The target was eS24, a protein of the small ribosomal subunit, from Methanobacteriales. Its sequence, possibly a single domain, was: MEIKIIEKKENPLLNRTEIKFECEYPAEGTPNILDVKHKLVALEDSSNDLLVVDNMKPNYGVATAVGLAKIYDSIEKLNEIETKAVIAKNEEPAEEVAEEAEDAE

The starting binder was an antibody Fv: VH: QVQLVQSGAEVKKPGASVKVSCKASGYNFTRSKIHWVRQAPGQGLEWVGWILHYYDLTFYAQKFRGRVTMTRDTSISTAYMELSRLRSDDTAVYYCARSPRRGPRGPLDYWGRGTLVTVSS VL: QAVLTQPPSVSGAPGQRVTISCTGSSSNIGPRNSVHWYQQLPGTAPKLLIYGDDQRPSGVPDRFSGSKSGTSASLAITGLQAEDEADYYCQSFDIFTLAFVFGGGTQLTVL

The two are predicted to dock like this:
């Protein structure tokens, strides 16, 4: 799948960057949230514990979707602000969380 | 001691494919992107795309989508770029270069010596 | 198809100061992206010269410096030496297309 950024806004009150994106997935099923999250993390040079995909809304009749993502300045701010439902949708396997923490150091 | 060692020069006919290799050493291959950048004779640098082992991710410049495929073999710390349906204007030196997975975007801090690909009839 | 604009050539005498400009747009040069510079000596691969707008890697002399203002970046070389004769490229990242972009390159001649 391919991703492009439609809009990127800083929110200093919430210590996060808010991203509106579009993904295209011709000849494929709708991508799952973790696949989109991992590609956004790589494209934005972020980390798995700071970026969440809030939602994705497929466009009817075409293989595209529009979504919202947020990049927090810290894990503490993400846990303070973000909803439990969004956090649960973005939960990583334990092995990848450990690998991500090593890369951050 | 970071090194990127590229495969040797290649001569191809129009319509063929070429696969260039880039063997990394002196760092953890899985923690960095490998970029491919080409330079036609007498011309500037042109970014082709990057590959990241983490999550099997690739990203290609729009110009090359549909013709380029980037792969890797982590057991030998080697990245590959394959370019298909070659044309004469694909004649260039193809470089691999490393960037961090995180940090400032795009400092290509270590480069291979380049692989000359010549496309001629 | 260089997205970033550089002068095709600049020249200077030994000991002089030269500057090389790199001009883009708000999506590829600005507060949310970094500009990097590369030196390419004749017949060699490019080498990282300046990163993060103004940072020098280890081993790069302090007579090389970078700056960024608005949608433009600049590489300055002071105390020009014969071995500085090379091609110089700026490079940045577009915040919307997410593509890596280069300038067209600048050939520096030392007179």
């Amino acid at each position: 799948m391919e991703i492009k950024i439609i809009e990127k806004k800083e929110n200093p009150l919430l210590n996060r960057t808010e991203i509106k994106f579009e993904c295209e997935y011709p000849a494929e099923g709708t991508p799952n949230i973790l696949d989109v999250k991992h590609k956004l993390v790589a494209l934005e040079d972020s980390s798995n514990d700071l970026l969440v995909v809030d939602n994705m809304k497929p466009n009817y009749g075409v293989a595209t979707a529009v979504g919202l993502a947020k990049i927090y300045d810290s894990i503490e701010k993400l846990n303070e602000i973000e909803t439990k439902a969004v956090i649960a949708k973005n939960e990583e396997p334990a092995e990848e969380v450990a690998e991500e923490a090593e890369d951050a150091e | 001691q970071v090194q990127l060692v590229q495969s040797g020069a290649e001569v191809k006919k129009p319509g063929a494919s070429v696969k260039v290799s880039c063997k990394a050493s002196g760092y953890n291959f899985t923690r960095s992107k490998i970029h491919w950048v080409r330079q036609a004779p007498g011309q500037g640098l042109e970014w082709v795309g990057w590959i990241l082992h983490y999550y099997d991710l690739t990203f290609y410049a729009q110009k090359f989508r549909g013709r380029v495929t980037m792969t890797r073999d982590t057991s030998i710390s080697t990245a590959y770029m394959e370019l298909s349906r070659l044309r004469s204007d694909d004649t260039a030196v193809y470089y691999c270069a490393r960037s961090p997975r995180r940090g400032p975007r795009g400092p290509l801090d270590y480069w291979g010596r380049g692989t000359l690909v010549t496309v001629s009839s | 198809q260089a997205v970033l604009t550089q002068p095709p050539s600049v020249s200077g005498a030994p000991g002089q100061r030269v500057t090389i400009s790199c001009t883009g747009s708000s999506s590829n040069i600005g507060p949310r992206n970094s500009v990097h510079w590369y030196q390419q000596l004749p017949g060699t691969a490019p080498k990282l010269l300046i990163y993060g707008d103004d940072q020098r890697p280890s081993g790069v002399p302090d007579r090389f410096s970078g700056s960024k203002s608005g949608t433009s970046a600049s590489l300055a070389i002071t105390g020009l030496q014969a071995e500085d004769e090379a091609d110089y490229y700026c490079q940045s990242f577009d915040i919307f297309t997410l593509a890596f972009v280069f300038g067209g390159g600048t050939q520096l001649t030392v007179l």

The site comprised the helix spanning Leu34 to Glu44, the following loop, strand residues including Ile5 and Lys8, and an acidic C-terminal helix bearing Glu96, Glu99, Glu100 and Asp103. Residues were numbered sequentially along each chain, and those without a heavy-chain or light-chain label belong to the target. All structures and outcomes were computed rather than measured and may not reflect real binding.

## Trial 1: light-chain Phe96

Light-chain phenylalanine 96, in CDR-L3, was changed to tyrosine. It had rested against Ile5 and Ile6, sharing a backbone hydrogen bond with Ile5. Computationally, the variant bound comparably to the starting binder, which remained the working design. Tyrosine kept these contacts and also reached Glu7, suggesting that the added hydroxyl was tolerated but contributed little.

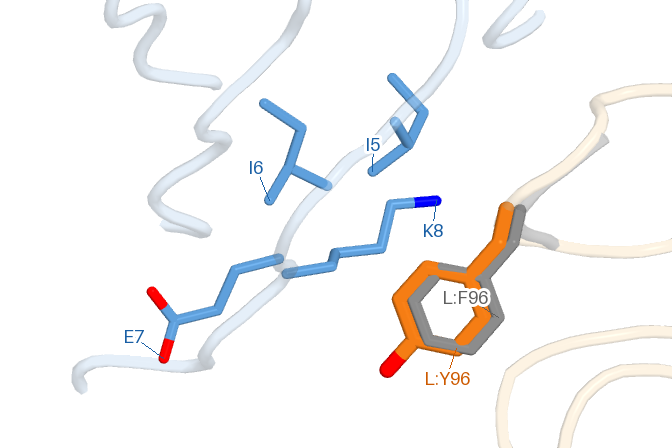
Light-chain phenylalanine 96 (gray) to tyrosine (orange), with target Ile5, Ile6, Glu7 and Lys8 (blue). These views use one predicted model apiece and draw its polar contacts as dashes; the text counts only contacts that most of the models share.

## Trial 2: light-chain Phe96

Light-chain phenylalanine 96, lying against Ile5 and Ile6, was next changed to arginine. The substitution was a large loss for predicted binding. The binder could not be placed reliably, so no new contacts could be assigned. A flexible, charged side chain probably suited these isoleucines less well than either aromatic ring.

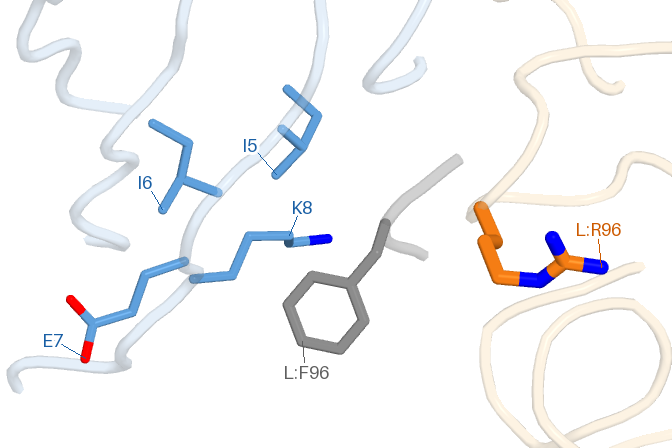
Light-chain phenylalanine 96 to arginine, with target Ile5, Ile6, Glu7 and Lys8.

## Trial 3: heavy-chain Arg31

Heavy-chain arginine 31, in CDR-H1, was changed to lysine. It had lain against Glu102 and Asp103 and formed salt bridges with them. Modelled binding was judged equivalent to that of the working design. Lysine lost the packing but kept the salt bridges, consistent with a conservative exchange of cations.

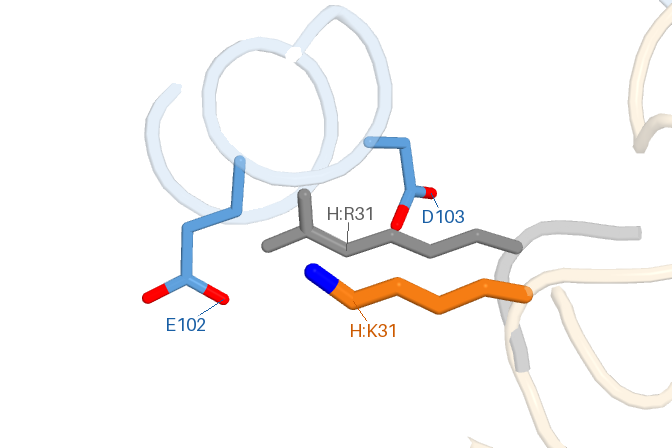
Heavy-chain arginine 31 to lysine, with target Glu102 and Asp103.

## Trial 4: heavy-chain Tyr54

Heavy-chain tyrosine 54, in CDR-H2, was changed to asparagine. It had contacted Glu99 and hydrogen-bonded to Glu100 and the Glu96 backbone. Relative to the working design, the predicted interaction was far weaker. No dependable pose emerged, but asparagine may have been too short to replace the ring and hydroxyl at the acidic helix.

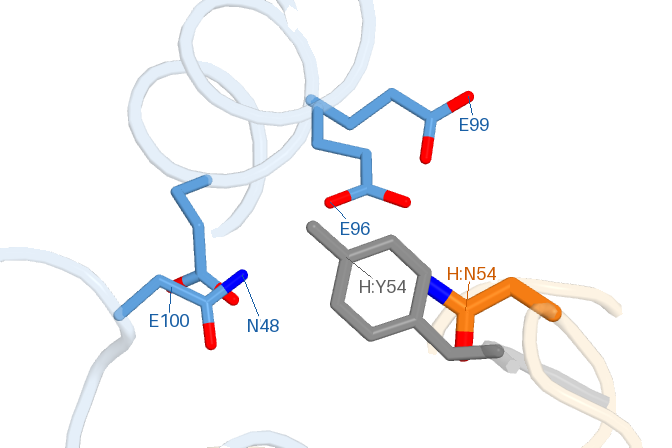
Heavy-chain tyrosine 54 to asparagine, with target Asn48, Glu96, Glu99 and Glu100.

## Trial 5: heavy-chain Leu57

Heavy-chain leucine 57, a CDR-H2 residue touching Lys39, was changed to methionine. Binding was expected to be much stronger, and the variant became the working design. Methionine lay across Lys39, Ala42 and Leu43, its longer, flexible side chain probably fitting this helix face better. The pose also shifted: heavy-chain Arg31 and Arg101 gained salt bridges to Glu99 and Glu96, respectively, while heavy-chain Tyr54 lost its contacts with those residues. The gain may therefore have extended beyond local packing.

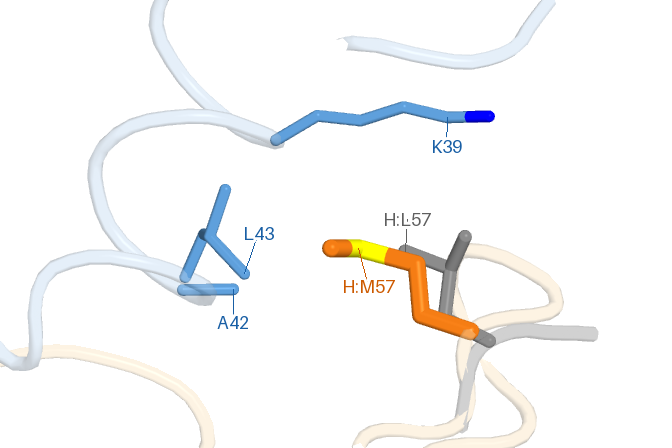
Heavy-chain leucine 57 to methionine, with target Lys39, Ala42 and Leu43 and the previous binder superposed on the new pose.

## Trial 6: heavy-chain Arg102

Heavy-chain arginine 102, in CDR-H3 and now salt-bridged to Glu96, was changed to serine. In the prediction, the variant bound about as well as the working design, which was retained. Serine only grazed Glu100 and Asp103, suggesting that the salt bridge had been dispensable.

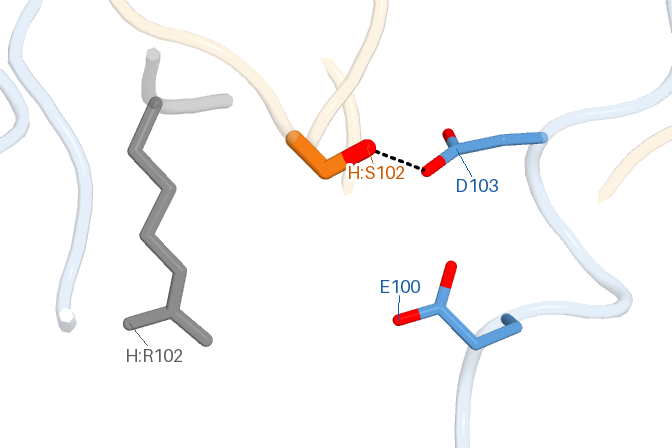
Heavy-chain arginine 102 to serine, with target Glu100 and Asp103 and the previous binder superposed on the new pose.

## Trial 7: heavy-chain Pro107

Heavy-chain proline 107, a CDR-H3 residue without a consistent target contact, was changed to leucine. This was a gain for predicted binding and was carried forward. Leucine only brushed Asp45. Elsewhere, heavy-chain Asn28 gained a hydrogen bond to Glu99 and heavy-chain Arg102 a salt bridge to Asp49, although heavy-chain Arg101 lost its pairing with Glu99 and heavy-chain Arg105 approached the like-charged Lys8. Removing the backbone constraint of proline may have let the loop settle more favorably.

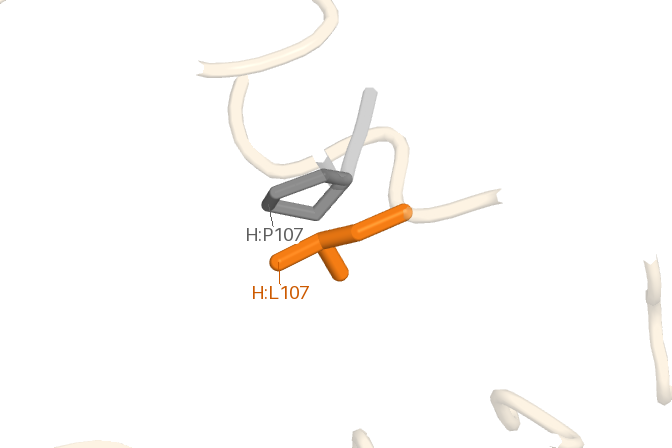
Heavy-chain proline 107 to leucine, with no target residue near enough to draw.

## Trial 8: heavy-chain His53

Heavy-chain histidine 53, in CDR-H2, was changed to proline. It had made no stable contact with the target. Modelled binding was judged better, and the variant became the working design. Proline made no stable contact either, while heavy-chain Asn28 settled against Glu99 and light-chain Arg32 lost packing with Asn15 and Asp73. These contacts did not explain the gain, though proline may have stiffened the loop in a useful conformation.

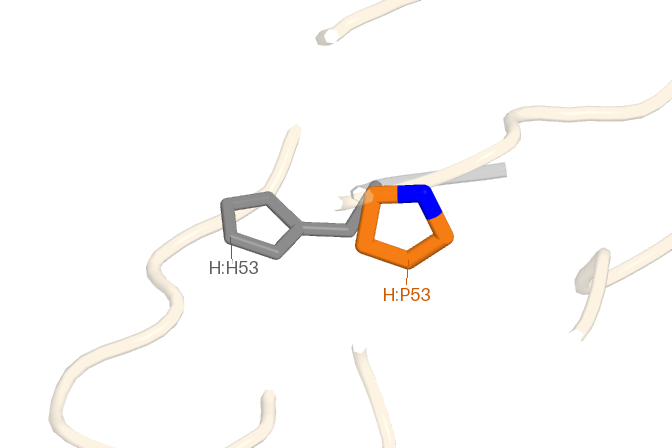
Heavy-chain histidine 53 to proline, with no target residue near enough to draw.

## Trial 9: heavy-chain Arg101

Heavy-chain arginine 101, in CDR-H3, was changed to lysine. It had formed salt bridges with Glu96 and Asp103 and leaned on Glu100. The predicted interaction was neither stronger nor weaker, and arginine was kept. Lysine paired with Glu96 and Glu100, so the acidic helix apparently offered interchangeable partners.

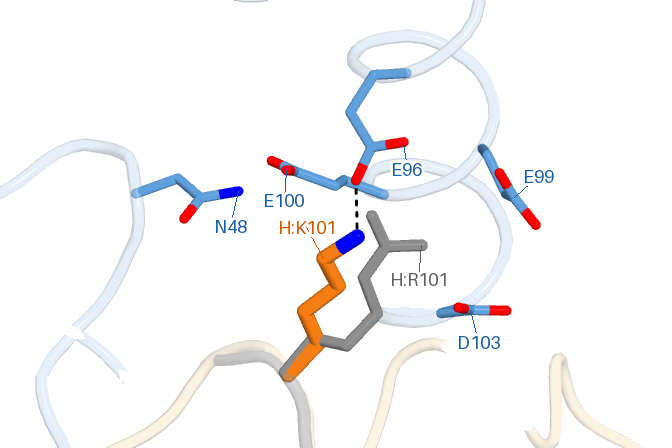
Heavy-chain arginine 101 to lysine, with target Glu96, Glu99, Glu100 and Asp103.

## Trial 10: heavy-chain Arg101

Heavy-chain arginine 101, with the same acidic partners, was then changed to histidine. Binding was expected to be on par with that of the working design. Histidine lay against Glu100 and hydrogen-bonded to it, while heavy-chain Arg31 gained a salt bridge to Glu99. The lost salt bridges were probably either minor or compensated.

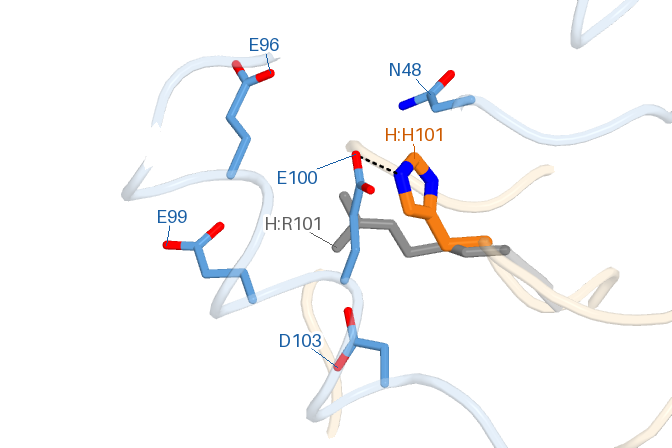
Heavy-chain arginine 101 to histidine, with target Glu96, Glu99, Glu100 and Asp103.

## Trial 11: heavy-chain Lys33

Heavy-chain lysine 33, in CDR-H1, was changed to tryptophan. It had touched Ala42, hydrogen-bonded to its backbone and formed a salt bridge with Asp45. Computationally, the variant bound far less favorably than the working design. Tryptophan kept the Ala42 contacts but merely rested against Asp45, and heavy-chain Tyr55 lost its hold on Asp35. Loss of the charge pair, perhaps compounded by the added bulk, was the likely cause.

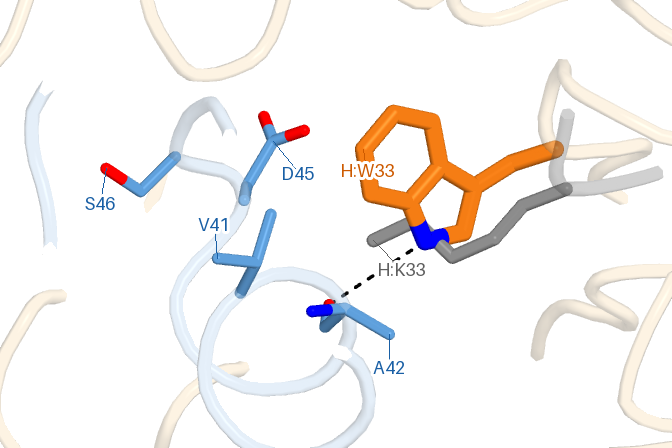
Heavy-chain lysine 33 to tryptophan, with target Val41, Ala42, Asp45 and Ser46.

## Trial 12: heavy-chain Leu52

Heavy-chain leucine 52, a CDR-H2 residue in marginal contact with His38 and Ala42, was changed to aspartate. This was a loss for predicted binding. Aspartate only skimmed Ala42, heavy-chain Asn28 released Glu99, and heavy-chain Arg31 exchanged Glu96 for Asp103. A carboxylate may have been poorly suited to a position beside alanine on an acidic target.

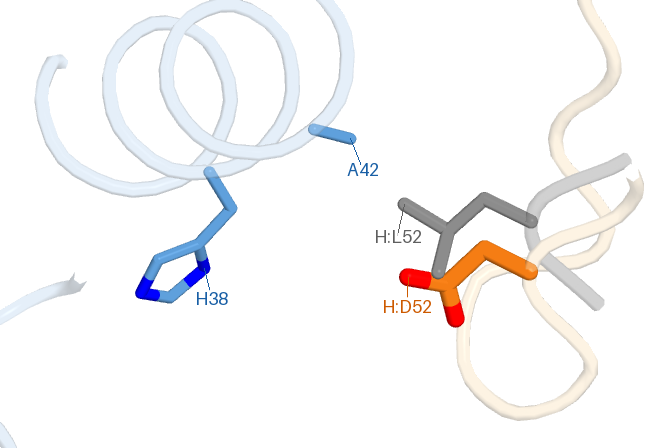
Heavy-chain leucine 52 to aspartate, with target His38 and Ala42.

## Trial 13: heavy-chain Tyr55

Heavy-chain tyrosine 55, in CDR-H2, was changed to phenylalanine. It had covered Asp35, His38 and Lys39, with hydrogen bonds to Asp35 and His38. Modelled binding was judged equivalent, and tyrosine was kept. Phenylalanine preserved the packing without the hydrogen bonds, suggesting that the hydroxyl added little.

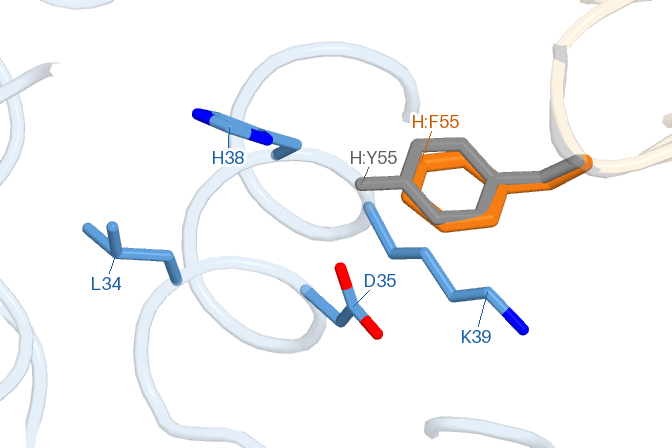
Heavy-chain tyrosine 55 to phenylalanine, with target Leu34, Asp35, His38 and Lys39.

## Trial 14: light-chain Ile95

Light-chain isoleucine 95, a CDR-L3 residue whose backbone hydrogen-bonded to Lys8, was changed to leucine. Relative to the working design, the predicted interaction was essentially unchanged. The bond persisted, presumably because it did not depend on side-chain branching.

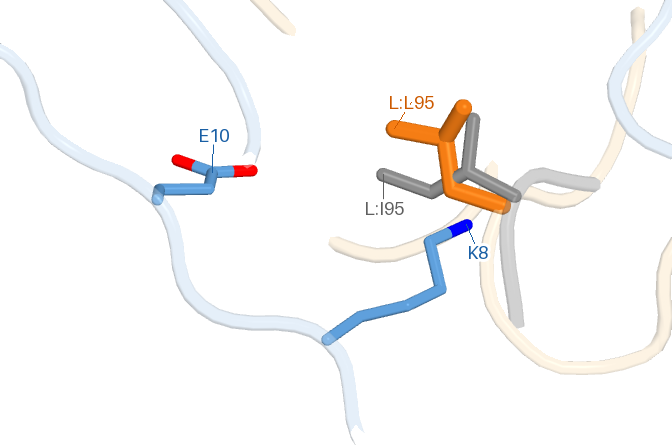
Light-chain isoleucine 95 to leucine, with target Lys8 and Glu10.

## Trial 15: heavy-chain Arg31

Heavy-chain arginine 31, by now salt-bridged to Glu96, was changed to tryptophan. Binding was expected to match that of the working design, which was retained. Tryptophan lay against His38 instead, and this packing may have offset the lost charge pair.

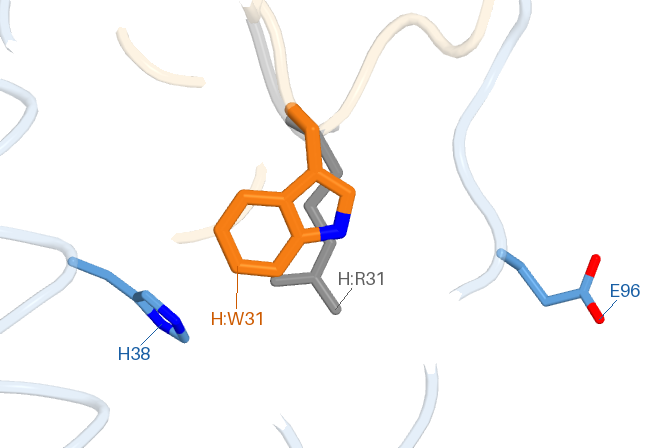
Heavy-chain arginine 31 to tryptophan, with target His38 and Glu96.

## Trial 16: heavy-chain Arg102

Heavy-chain arginine 102, which touched Glu100 and formed salt bridges with it and Asp49, was changed to lysine. Computationally, the variant bound comparably to the working design. Lysine still paired with Asp49 and touched Glu100, so the salt bridge to Glu100 appeared unnecessary.

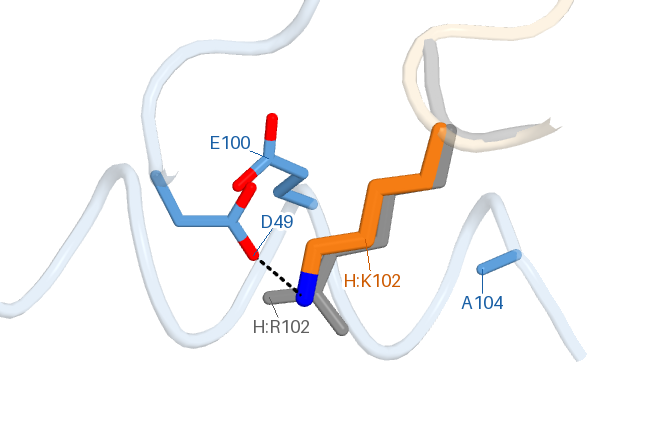
Heavy-chain arginine 102 to lysine, with target Asp49, Glu100 and Ala104.

## Trial 17: heavy-chain Arg102

Heavy-chain arginine 102, paired with Asp49 and Glu100, was changed to tyrosine. The substitution was neutral for predicted binding and was not kept. Tyrosine lay along Asn48, Asp49 and Glu100 and hydrogen-bonded to Glu100. Together with the serine and lysine variants, this suggested that the position demanded no particular charge or size.

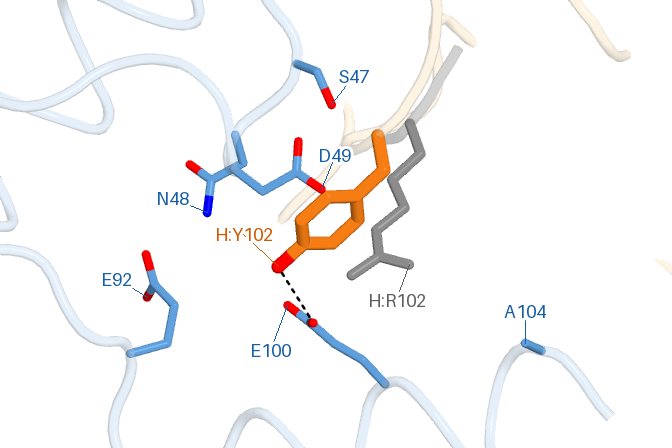
Heavy-chain arginine 102 to tyrosine, with target Ser47, Asn48, Asp49 and Glu100.

## Final design and target preferences

The best design combined heavy-chain leucine 57 to methionine, proline 107 to leucine and histidine 53 to proline, and was predicted to bind far better than the starting binder. Its sequence was: VH: QVQLVQSGAEVKKPGASVKVSCKASGYNFTRSKIHWVRQAPGQGLEWVGWILPYYDMTFYAQKFRGRVTMTRDTSISTAYMELSRLRSDDTAVYYCARSPRRGPRGLLDYWGRGTLVTVSS VL: QAVLTQPPSVSGAPGQRVTISCTGSSSNIGPRNSVHWYQQLPGTAPKLLIYGDDQRPSGVPDRFSGSKSGTSASLAITGLQAEDEADYYCQSFDIFTLAFVFGGGTQLTVL

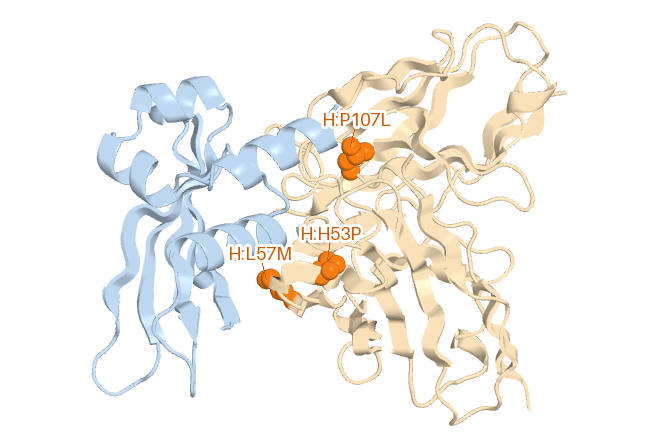
The final complex, with the target pale blue, the binder pale orange and the substituted side chains as orange spheres.

The predictions favored a binder anchored on the helix bearing Lys39, Ala42 and Leu43. This face suited flexible, nonpolar heavy-chain Met57 and an aromatic ring at heavy-chain position 55, with cationic heavy-chain Lys33 pairing with Asp45 just beyond it. Heavy-chain Trp50, Phe59 and Arg105 and light-chain Arg32, Phe93 and Phe100 also made contacts but were not varied. Heavy-chain Pro53 and Leu107 were preferred despite little direct contact, possibly through loop shape. Heavy-chain positions 31, 101 and 102 faced acidic residues, yet each individually tolerated an uncharged replacement.

The predictions disfavored tryptophan in place of heavy-chain Lys33 and aspartate at heavy-chain position 52. In the starting pose, they also strongly disfavored asparagine at heavy-chain position 54 and arginine at light-chain position 96, so aromatic residues remained the safer choice there, although neither position made a steady contact in the final complex.